Nanobody substitutions against a Bacteroidota putative gamma-glutamylcyclotransferase

This site on a putative gamma-glutamylcyclotransferase from Bacteroidota mixes aliphatic side chains and tyrosine rings with glutamates and glutamines. A binder has to cover the greasy surfaces without leaving their polar neighbors stripped of water and short of hydrogen bonds. All structures and binding effects here are computed, and none has been checked by experiment.

Target sequence: MHYLFSYGTLQDPEIQEQLFGRKMKAEPDVLLGYELSSQKAYGQYPQITKSQNADAKIEGVALELSEEELERADNYEGPEYTRISVRLKSGKPAWAYVAK

Starting nanobody: QVQLVESGGGLVQPGGSLRLSCAASGFIFNIYNMNWVRQPPGKGLEWVSGIEPIKGKTTYADSVEGRFTIIRDNDKKMVYLQMTSLKTEDTAVYYCARYGSSPFGPGAGHEGQGTQVTVSS

Here is the predicted structure of the unmutated complex.
Amino acid sequence: MHYLFSYGTLQDPEIQEQLFGRKMKAEPDVLLGYELSSQKAYGQYPQITKSQNADAKIEGVALELSEEELERADNYEGPEYTRISVRLKSGKPAWAYVAK
Amino acid sequence: QVQLVESGGGLVQPGGSLRLSCAASGFIFNIYNMNWVRQPPGKGLEWVSGIEPIKGKTTYADSVEGRFTIIRDNDKKMVYLQMTSLKTEDTAVYYCARYGSSPFGPGAGHEGQGTQVTVSS
């Protein structure tokens, strides 16, 4: 079993049901030490980045996934994203998707 | 096999209008963010507009807001870009693109061949 931290569309139960075949128990959680970039210049979307700001955090949910479900999430996020290992505020070790 | 097929480009004069179409197949269309990106001559890709799955919230780059409208049709698996008040700066190859993540993810590359829009007097 894996935890995936989601701050995007995978929080949506309708998307979860179509992608995983079930609605997930979403556990509210926080990714500390990251922030959303606000800079849209040069045609880039905001993305999570490491921050030195002690107040930096991203609110989201922890999703508990099987290995197979994590593979489906990888396919959904596509080749532009990669998973990194993080520790959430709750203490859960989790995956988070970041831009390559 | 995922396919995104763009069409509707052409040569127009400044101030003109075009409607671009994107036909999608090979994936669960309804759960993806759909977007238009463009590549101006000699430049990299730039994001133009996006439309979210489910609720259909639209977003636009500052340079096109008020002139372009993105529309999705989930039943037909189509995305459209209605362009009006075209400027020479809008000259580019236009691609539709899909993203699984939130609208805050980076712009992906493109999966189709695109459609050329040329705005020239």

Numbering is sequential along each chain, with no antibody scheme. Spelled-out residues are the binder's, and three-letter names are the target's unless marked otherwise. Each variant is built on and compared with the running best, initially the starting nanobody, and its substitutions carry forward only where stated.

1. The variant changes asparagine 30 to valine and isoleucine 31 to lysine. The asparagine grazes Gln18, while the isoleucine nestles among helical residues Ile15, Gln18, Leu19 and Tyr76, with a backbone hydrogen bond to Tyr76. Computed binding goes down sharply. No reliable pose emerges, plausibly because lysine brings a charge into a largely hydrophobic patch.

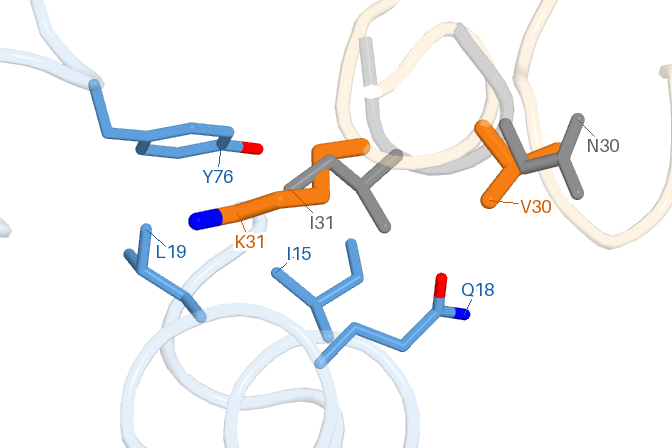
Asparagine 30 to valine and isoleucine 31 to lysine are overlaid on the earlier pose, with old side chains gray, new ones orange, and target Ile15, Gln18, Leu19 and Tyr76 blue. Dashes in these pictures mark polar contacts in a single prediction; only those that persist from model to model count as bonds in the text.

2. Isoleucine 28 to aspartate, at a light contact with Gln18, accompanies isoleucine 31 to leucine in the same helical patch. The result is a large predicted loss. The binder cannot be placed confidently; either the added charge or leucine's different branching could be responsible.

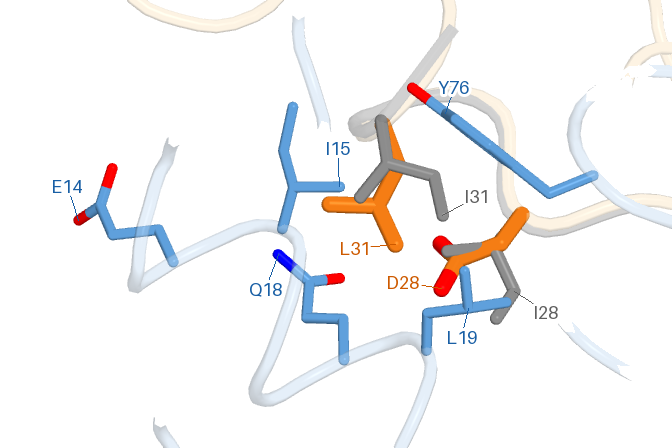
Isoleucine 28 to aspartate and isoleucine 31 to leucine, on the earlier pose near Ile15, Gln18 and Tyr76.

3. Tyrosine 99 to valine and phenylalanine 104 to isoleucine replace rings resting on the loop residues Tyr45 and Pro46, respectively. Computed binding is about unchanged. Both new side chains make only glancing contacts, but binder Pro106 now meets Tyr42, perhaps compensating.

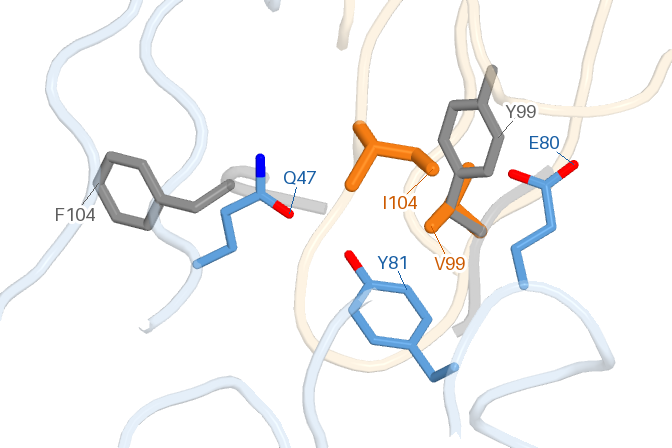
Tyrosine 99 to valine and phenylalanine 104 to isoleucine, in the new pose near Gln47, Glu80 and Tyr81.

4. Glycine 100 to tyrosine comes with glycine 107 to leucine. The first glycine has a backbone hydrogen bond to Thr9, and the second brushes Tyr45. The variant badly underperforms in silico. It has no dependable pose, suggesting that the binder's long loop lacks room for the bulk or needs glycine's flexibility.

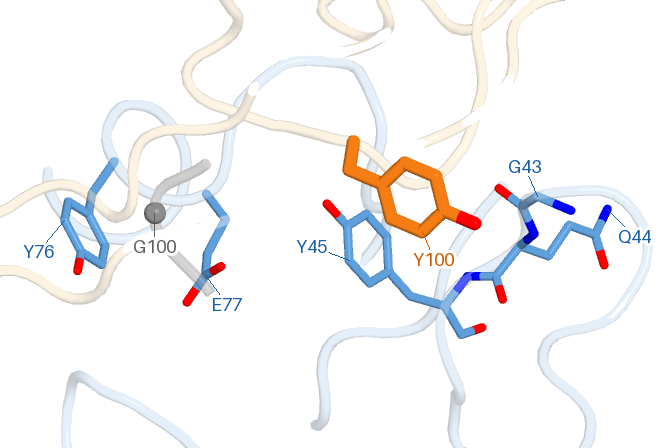
Glycine 100 to tyrosine, on the earlier pose near Tyr45, Tyr76 and Glu77.

5. Glycine 105 to serine and glycine 107 to asparagine alter two residues that skim Tyr45, the former also skimming Tyr81. Predicted binding stays roughly level. The serine just reaches Glu80 and the asparagine has no stable partner. Binder Pro103 gains packing against Gln47 and Tyr81, without evident net benefit.

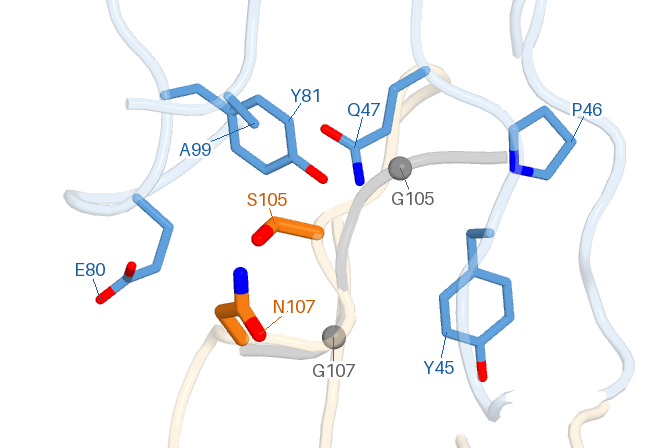
Glycine 105 to serine and glycine 107 to asparagine, beside Tyr45, Glu80 and Tyr81.

6. Isoleucine 31 to leucine, in the helical patch, is now paired with alanine 108 to phenylalanine, where the methyl group lies against Glu80. The pair is predicted to weaken binding greatly, and the pose is unresolved. Both leucine variants suggest that the patch prefers isoleucine's shape, although neither isolates that substitution.

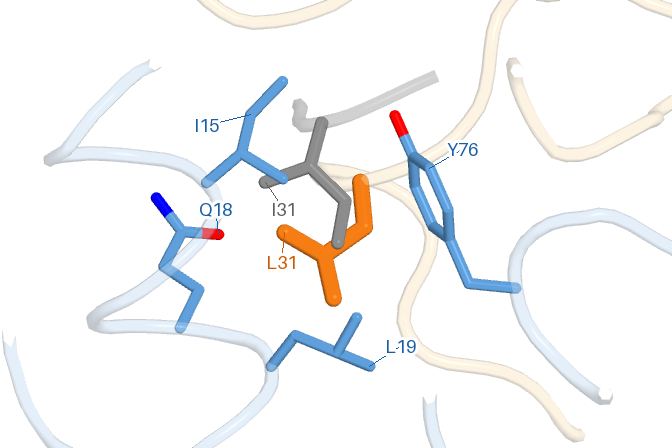
Isoleucine 31 to leucine, among Ile15, Gln18, Leu19 and Tyr76.

7. Phenylalanine 104 to glycine removes the ring on Pro46, and glycine 105 to serine adds a hydroxyl near Tyr45 and Tyr81. Computed binding goes up, making this the running best. The serine hydrogen-bonds to Glu80, while the new glycine makes only faint contacts. Binder Ser102 gains a backbone hydrogen bond to Tyr81, binder Pro103 packs against Tyr42, and binder Ile28 against Gln18. Since the same serine brings no gain in variant 5, shedding the ring may be what lets the loop resettle.

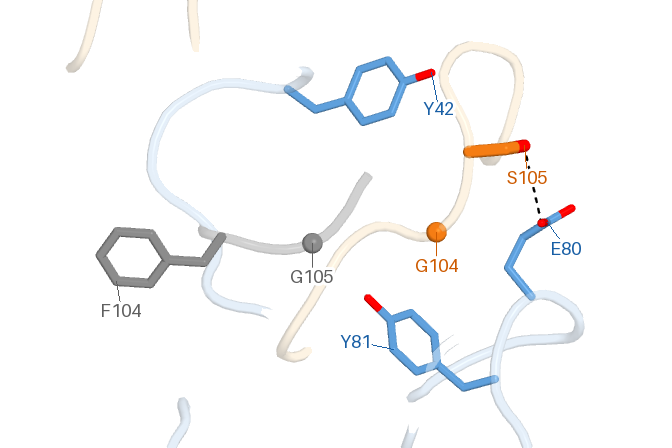
Phenylalanine 104 to glycine and glycine 105 to serine, in the new pose beside Tyr42, Glu80 and Tyr81.

8. Next come serine 101 to tyrosine and proline 103 to alanine. The serine hydrogen-bonds to Thr9 and Glu77; the proline rests on Tyr42 and Tyr45, with backbone hydrogen bonds to Gln47 and Tyr81. A large predicted loss follows. The tyrosine lies against Gly8 and Pro46, and the alanine hardly engages. The ring's packing probably cannot repay the missing hydrogen bonds.

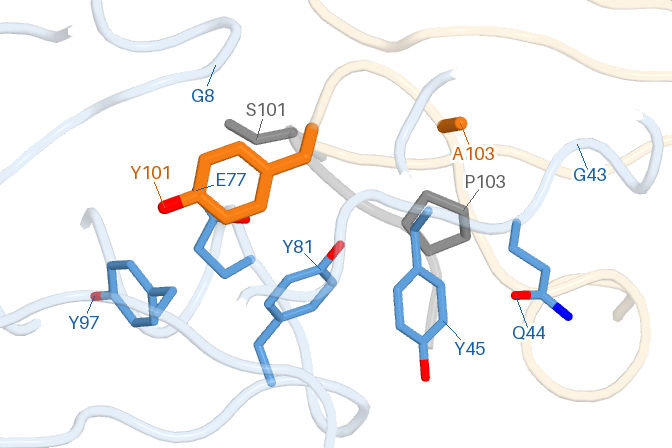
Serine 101 to tyrosine and proline 103 to alanine, near Gly8, Tyr45, Glu77 and Tyr81.

9. Glycine 104 to leucine is combined with proline 106 to glycine. The old glycine lightly touches Tyr42, Gln47, Glu80 and Tyr81, and the proline leans on Tyr42. This variant outperforms in silico and becomes the running best. Leucine packs against Glu80 and Tyr81, and binder Tyr99 meets Tyr42 as position 106 lets go. The added packing seems to outweigh losing the backbone bond to Gln47 and binder Ala108's contact with Glu80.

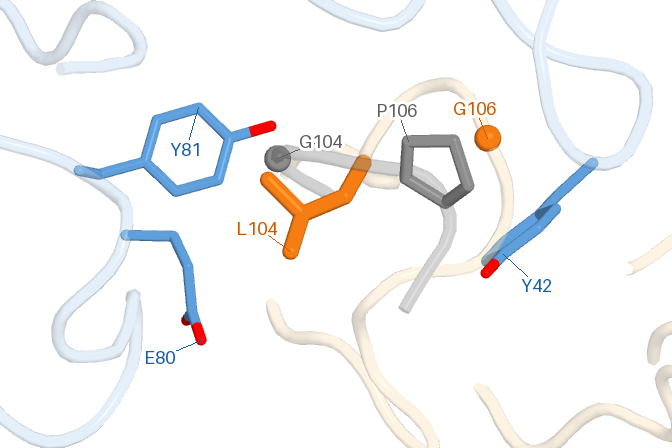
Glycine 104 to leucine and proline 106 to glycine, beside Tyr42, Glu80 and Tyr81.

10. Tyrosine 32 to glutamate replaces a ring on Tyr76, and isoleucine 54 to threonine shortens a side chain on Glu14 and Ile15. Computed binding goes down steeply, with no trustworthy pose. Both substitutions trade nonpolar surface for polar groups, which likely cover the target's helices poorly.

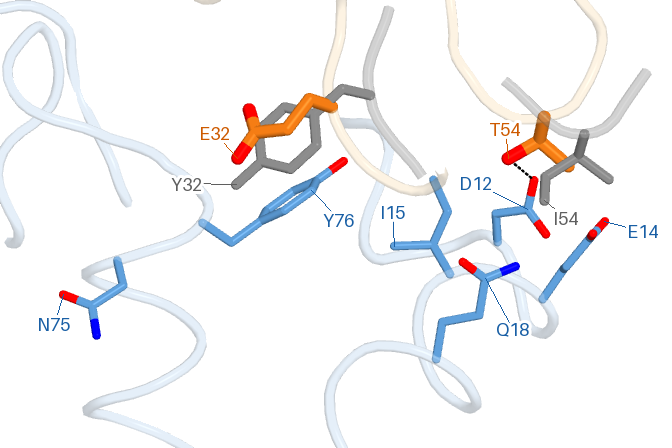
Tyrosine 32 to glutamate and isoleucine 54 to threonine, on the earlier pose near Glu14, Ile15 and Tyr76.

11. Asparagine 30 to histidine and glycine 109 to proline change residues that only graze Gln18 and Tyr42, respectively. The predicted loss is large. Histidine packs against Gln18 and the proline has no steady contact. The binder shifts, gaining hydrogen bonds elsewhere but losing packing at Leu19 and Tyr42 and the bond from binder Ser101 to Thr9. Proline's constrained backbone may distort the loop.

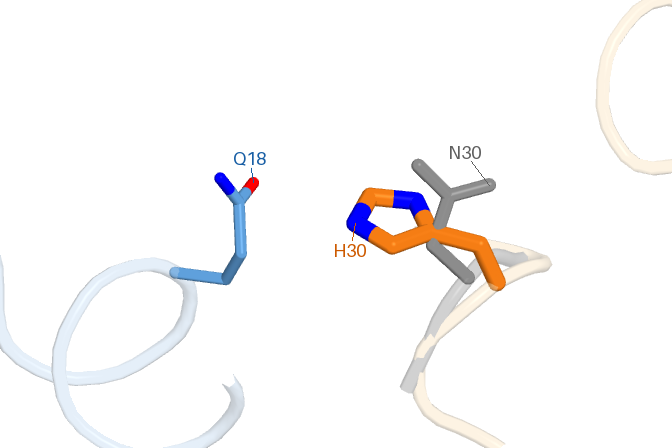
Asparagine 30 to histidine, next to Gln18.

12. Tyrosine 99 to methionine comes with alanine 108 to valine. The tyrosine lies on Tyr42 and hydrogen-bonds to Gln44, while the alanine brushes Tyr42. The variant underperforms in silico by a wide margin. Methionine contacts Tyr45 instead, valine stays peripheral, and binder Pro103 loses its packing on Tyr42. A thioether is presumably a poor stand-in for both ring and hydroxyl.

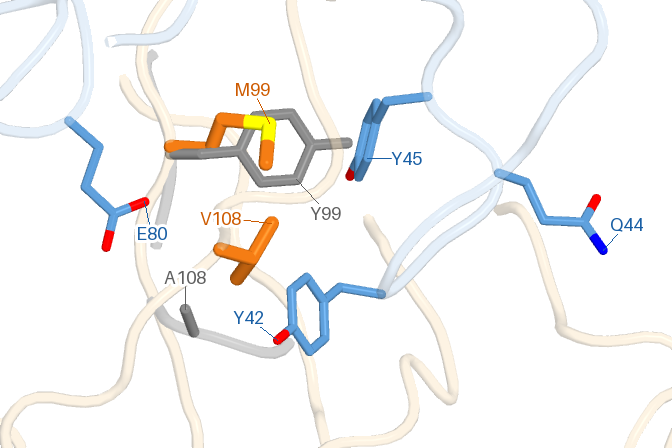
Tyrosine 99 to methionine and alanine 108 to valine, near Tyr42, Gln44, Tyr45 and Glu80.

13. The substitutions are proline 103 to leucine and leucine 104 to phenylalanine. The proline fits against Ala41, Tyr42, Gln44 and Pro46, and the old leucine against Glu80 and Tyr81. Computed binding goes down. In a shifted pose, the new leucine spans Tyr42 through Pro46 and phenylalanine reaches Tyr42, but binder Tyr99 loses both its partners. The larger side chains may displace it.

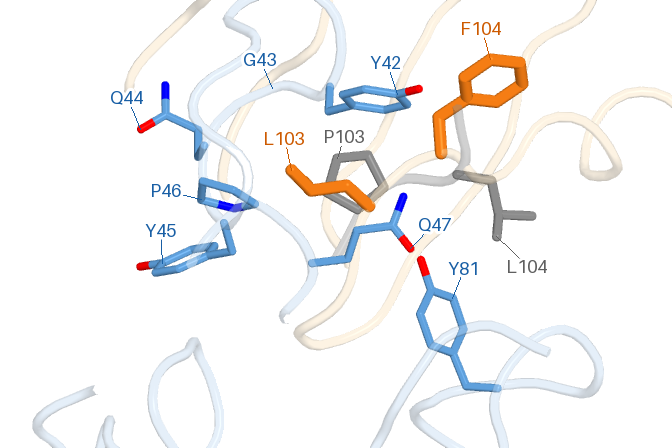
Proline 103 to leucine and leucine 104 to phenylalanine, beside Tyr42 through Gln47 and Tyr81.

14. Proline 103 to leucine, against that same target loop, is joined by glycine 107 to phenylalanine at a slight contact with Tyr42. This is predicted to weaken binding severely. The binder moves, placing leucine on Tyr7 and phenylalanine on Tyr42, and binder Tyr99 again loses Tyr42 and Gln44. Proline's compact ring may keep the loops aligned.

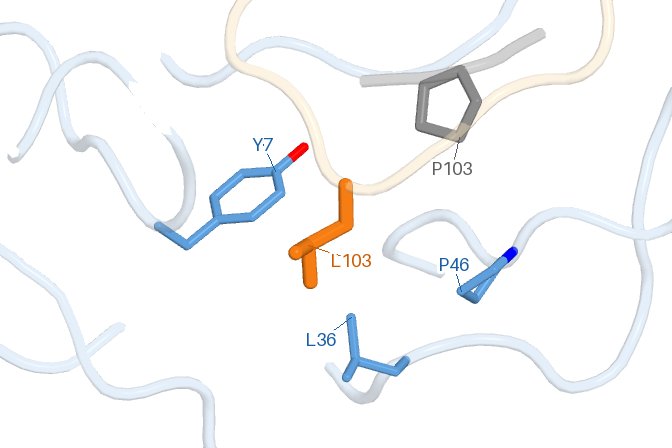
Proline 103 to leucine, in the new pose near Tyr7, Leu36 and Pro46.

15. Glycine 100 to tryptophan enlarges a residue in light contact with Thr9, Tyr76 and Glu77, while leucine 104 to histidine alters the one covering Glu80 and Tyr81. There is a large predicted loss and no convincing pose. As in variant 4, crowding at position 100 is a plausible cause, though the polar histidine may contribute.

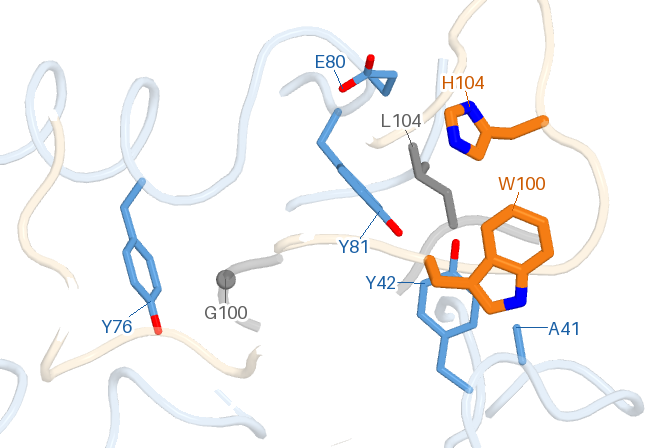
Glycine 100 to tryptophan and leucine 104 to histidine, on the earlier pose near Tyr76, Glu80 and Tyr81.

16. Isoleucine 54 to leucine reshapes the contact with Glu14 and Ile15, and tyrosine 99 to phenylalanine removes the hydroxyl from the residue touching Tyr42 and Gln44. Computed binding goes far down. The pose shifts; leucine keeps both partners and adds Asp12, but phenylalanine holds no lasting contact. The hydroxyl may therefore secure the ring, a role it lacks in the starting design on which variant 3 is built.

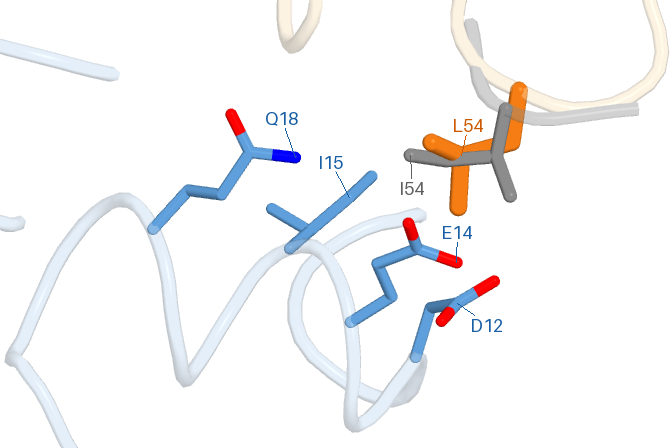
Isoleucine 54 to leucine, beside Asp12, Glu14, Ile15 and Gln18.

17. Tyrosine 32 to asparagine is paired with serine 102 to tyrosine. The old tyrosine rests on Tyr76, and the serine sits against Tyr81 with a backbone hydrogen bond. The variant underperforms heavily in silico. Without a credible pose, lost aromatic packing cannot be distinguished from new crowding as the cause.

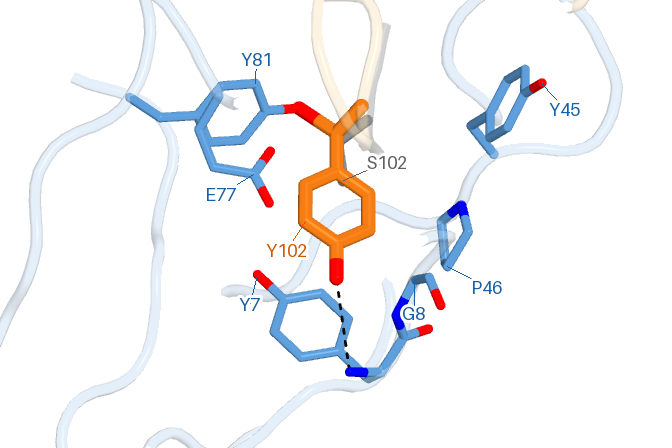
Serine 102 to tyrosine, near Tyr7, Pro46, Glu77 and Tyr81.

18. Isoleucine 28 to asparagine changes a marginal contact with Gln18, and proline 103 to glutamate changes the residue seated against Ala41, Tyr42, Gln44 and Pro46. The outcome is a large predicted loss. Asparagine still grazes Gln18, but glutamate lands on Tyr7 and Gly8 as the binder shifts and loses packing at Leu19, Tyr42 and Gly43. A flexible, charged side chain seems ill suited to proline's niche.

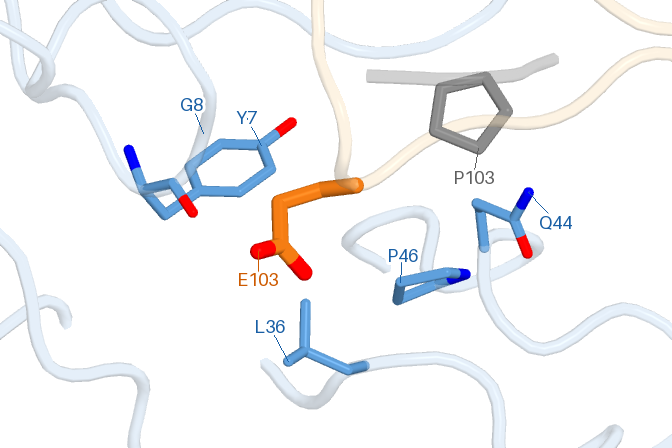
Proline 103 to glutamate, in the new pose near Tyr7, Gly8, Gln44 and Pro46.

19. Serine 102 to glycine and alanine 108 to glycine trim one residue that packs and hydrogen-bonds with Tyr81 and another that skims Tyr42. Computed binding goes down markedly. Neither glycine engages firmly, and in the shifted pose binder Leu104 leaves Glu80 and Tyr81 while binder Tyr99 loses its bond to Gln44. The extra glycines may leave the loop too mobile.

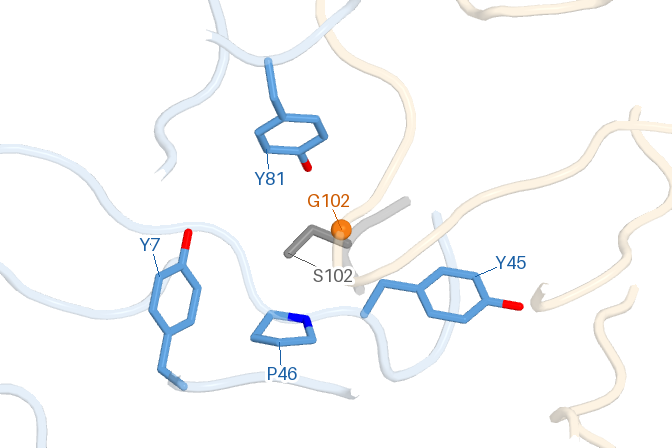
Serine 102 to glycine, near Tyr7, Tyr45, Pro46 and Tyr81.

The overall best is variant 9, which differs from the start by phenylalanine 104 to leucine, glycine 105 to serine and proline 106 to glycine. Its predicted gain over the start is large, and its interface is modeled with moderate confidence.

Final nanobody: QVQLVESGGGLVQPGGSLRLSCAASGFIFNIYNMNWVRQPPGKGLEWVSGIEPIKGKTTYADSVEGRFTIIRDNDKKMVYLQMTSLKTEDTAVYYCARYGSSPLSGGAGHEGQGTQVTVSS

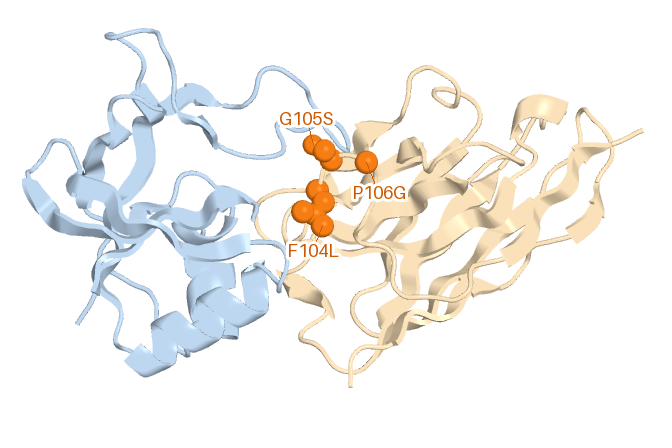
The final complex shows the target in pale blue and the binder in pale orange, with side chains that differ from the start as orange spheres.

The predictions favor a binder that covers two neighboring surfaces, though paired substitutions make each position's preference an inference. On the target's helices, they favor binder Ile31 among Ile15, Gln18, Leu19 and Tyr76, supported by aromatic binder Tyr32 on Tyr76 and nonpolar binder Pro53 and Ile54 on target Ile15.

In the binder's long loop, they favor a ring with a hydroxyl at 99 for Tyr42 and Gln44, glycine at 100, and small serines at 101 and 102 for hydrogen bonds to Thr9, Glu77 and Tyr81. Proline at 103 fits the target loop around Tyr42, and leucine at 104 covers Glu80 and Tyr81, followed by serine and glycine. They disfavor charge or altered branching at 31, small polar or charged replacements at 32, large rings at 100 through 102, and new contacts that come at the cost of moving the loop off these partners.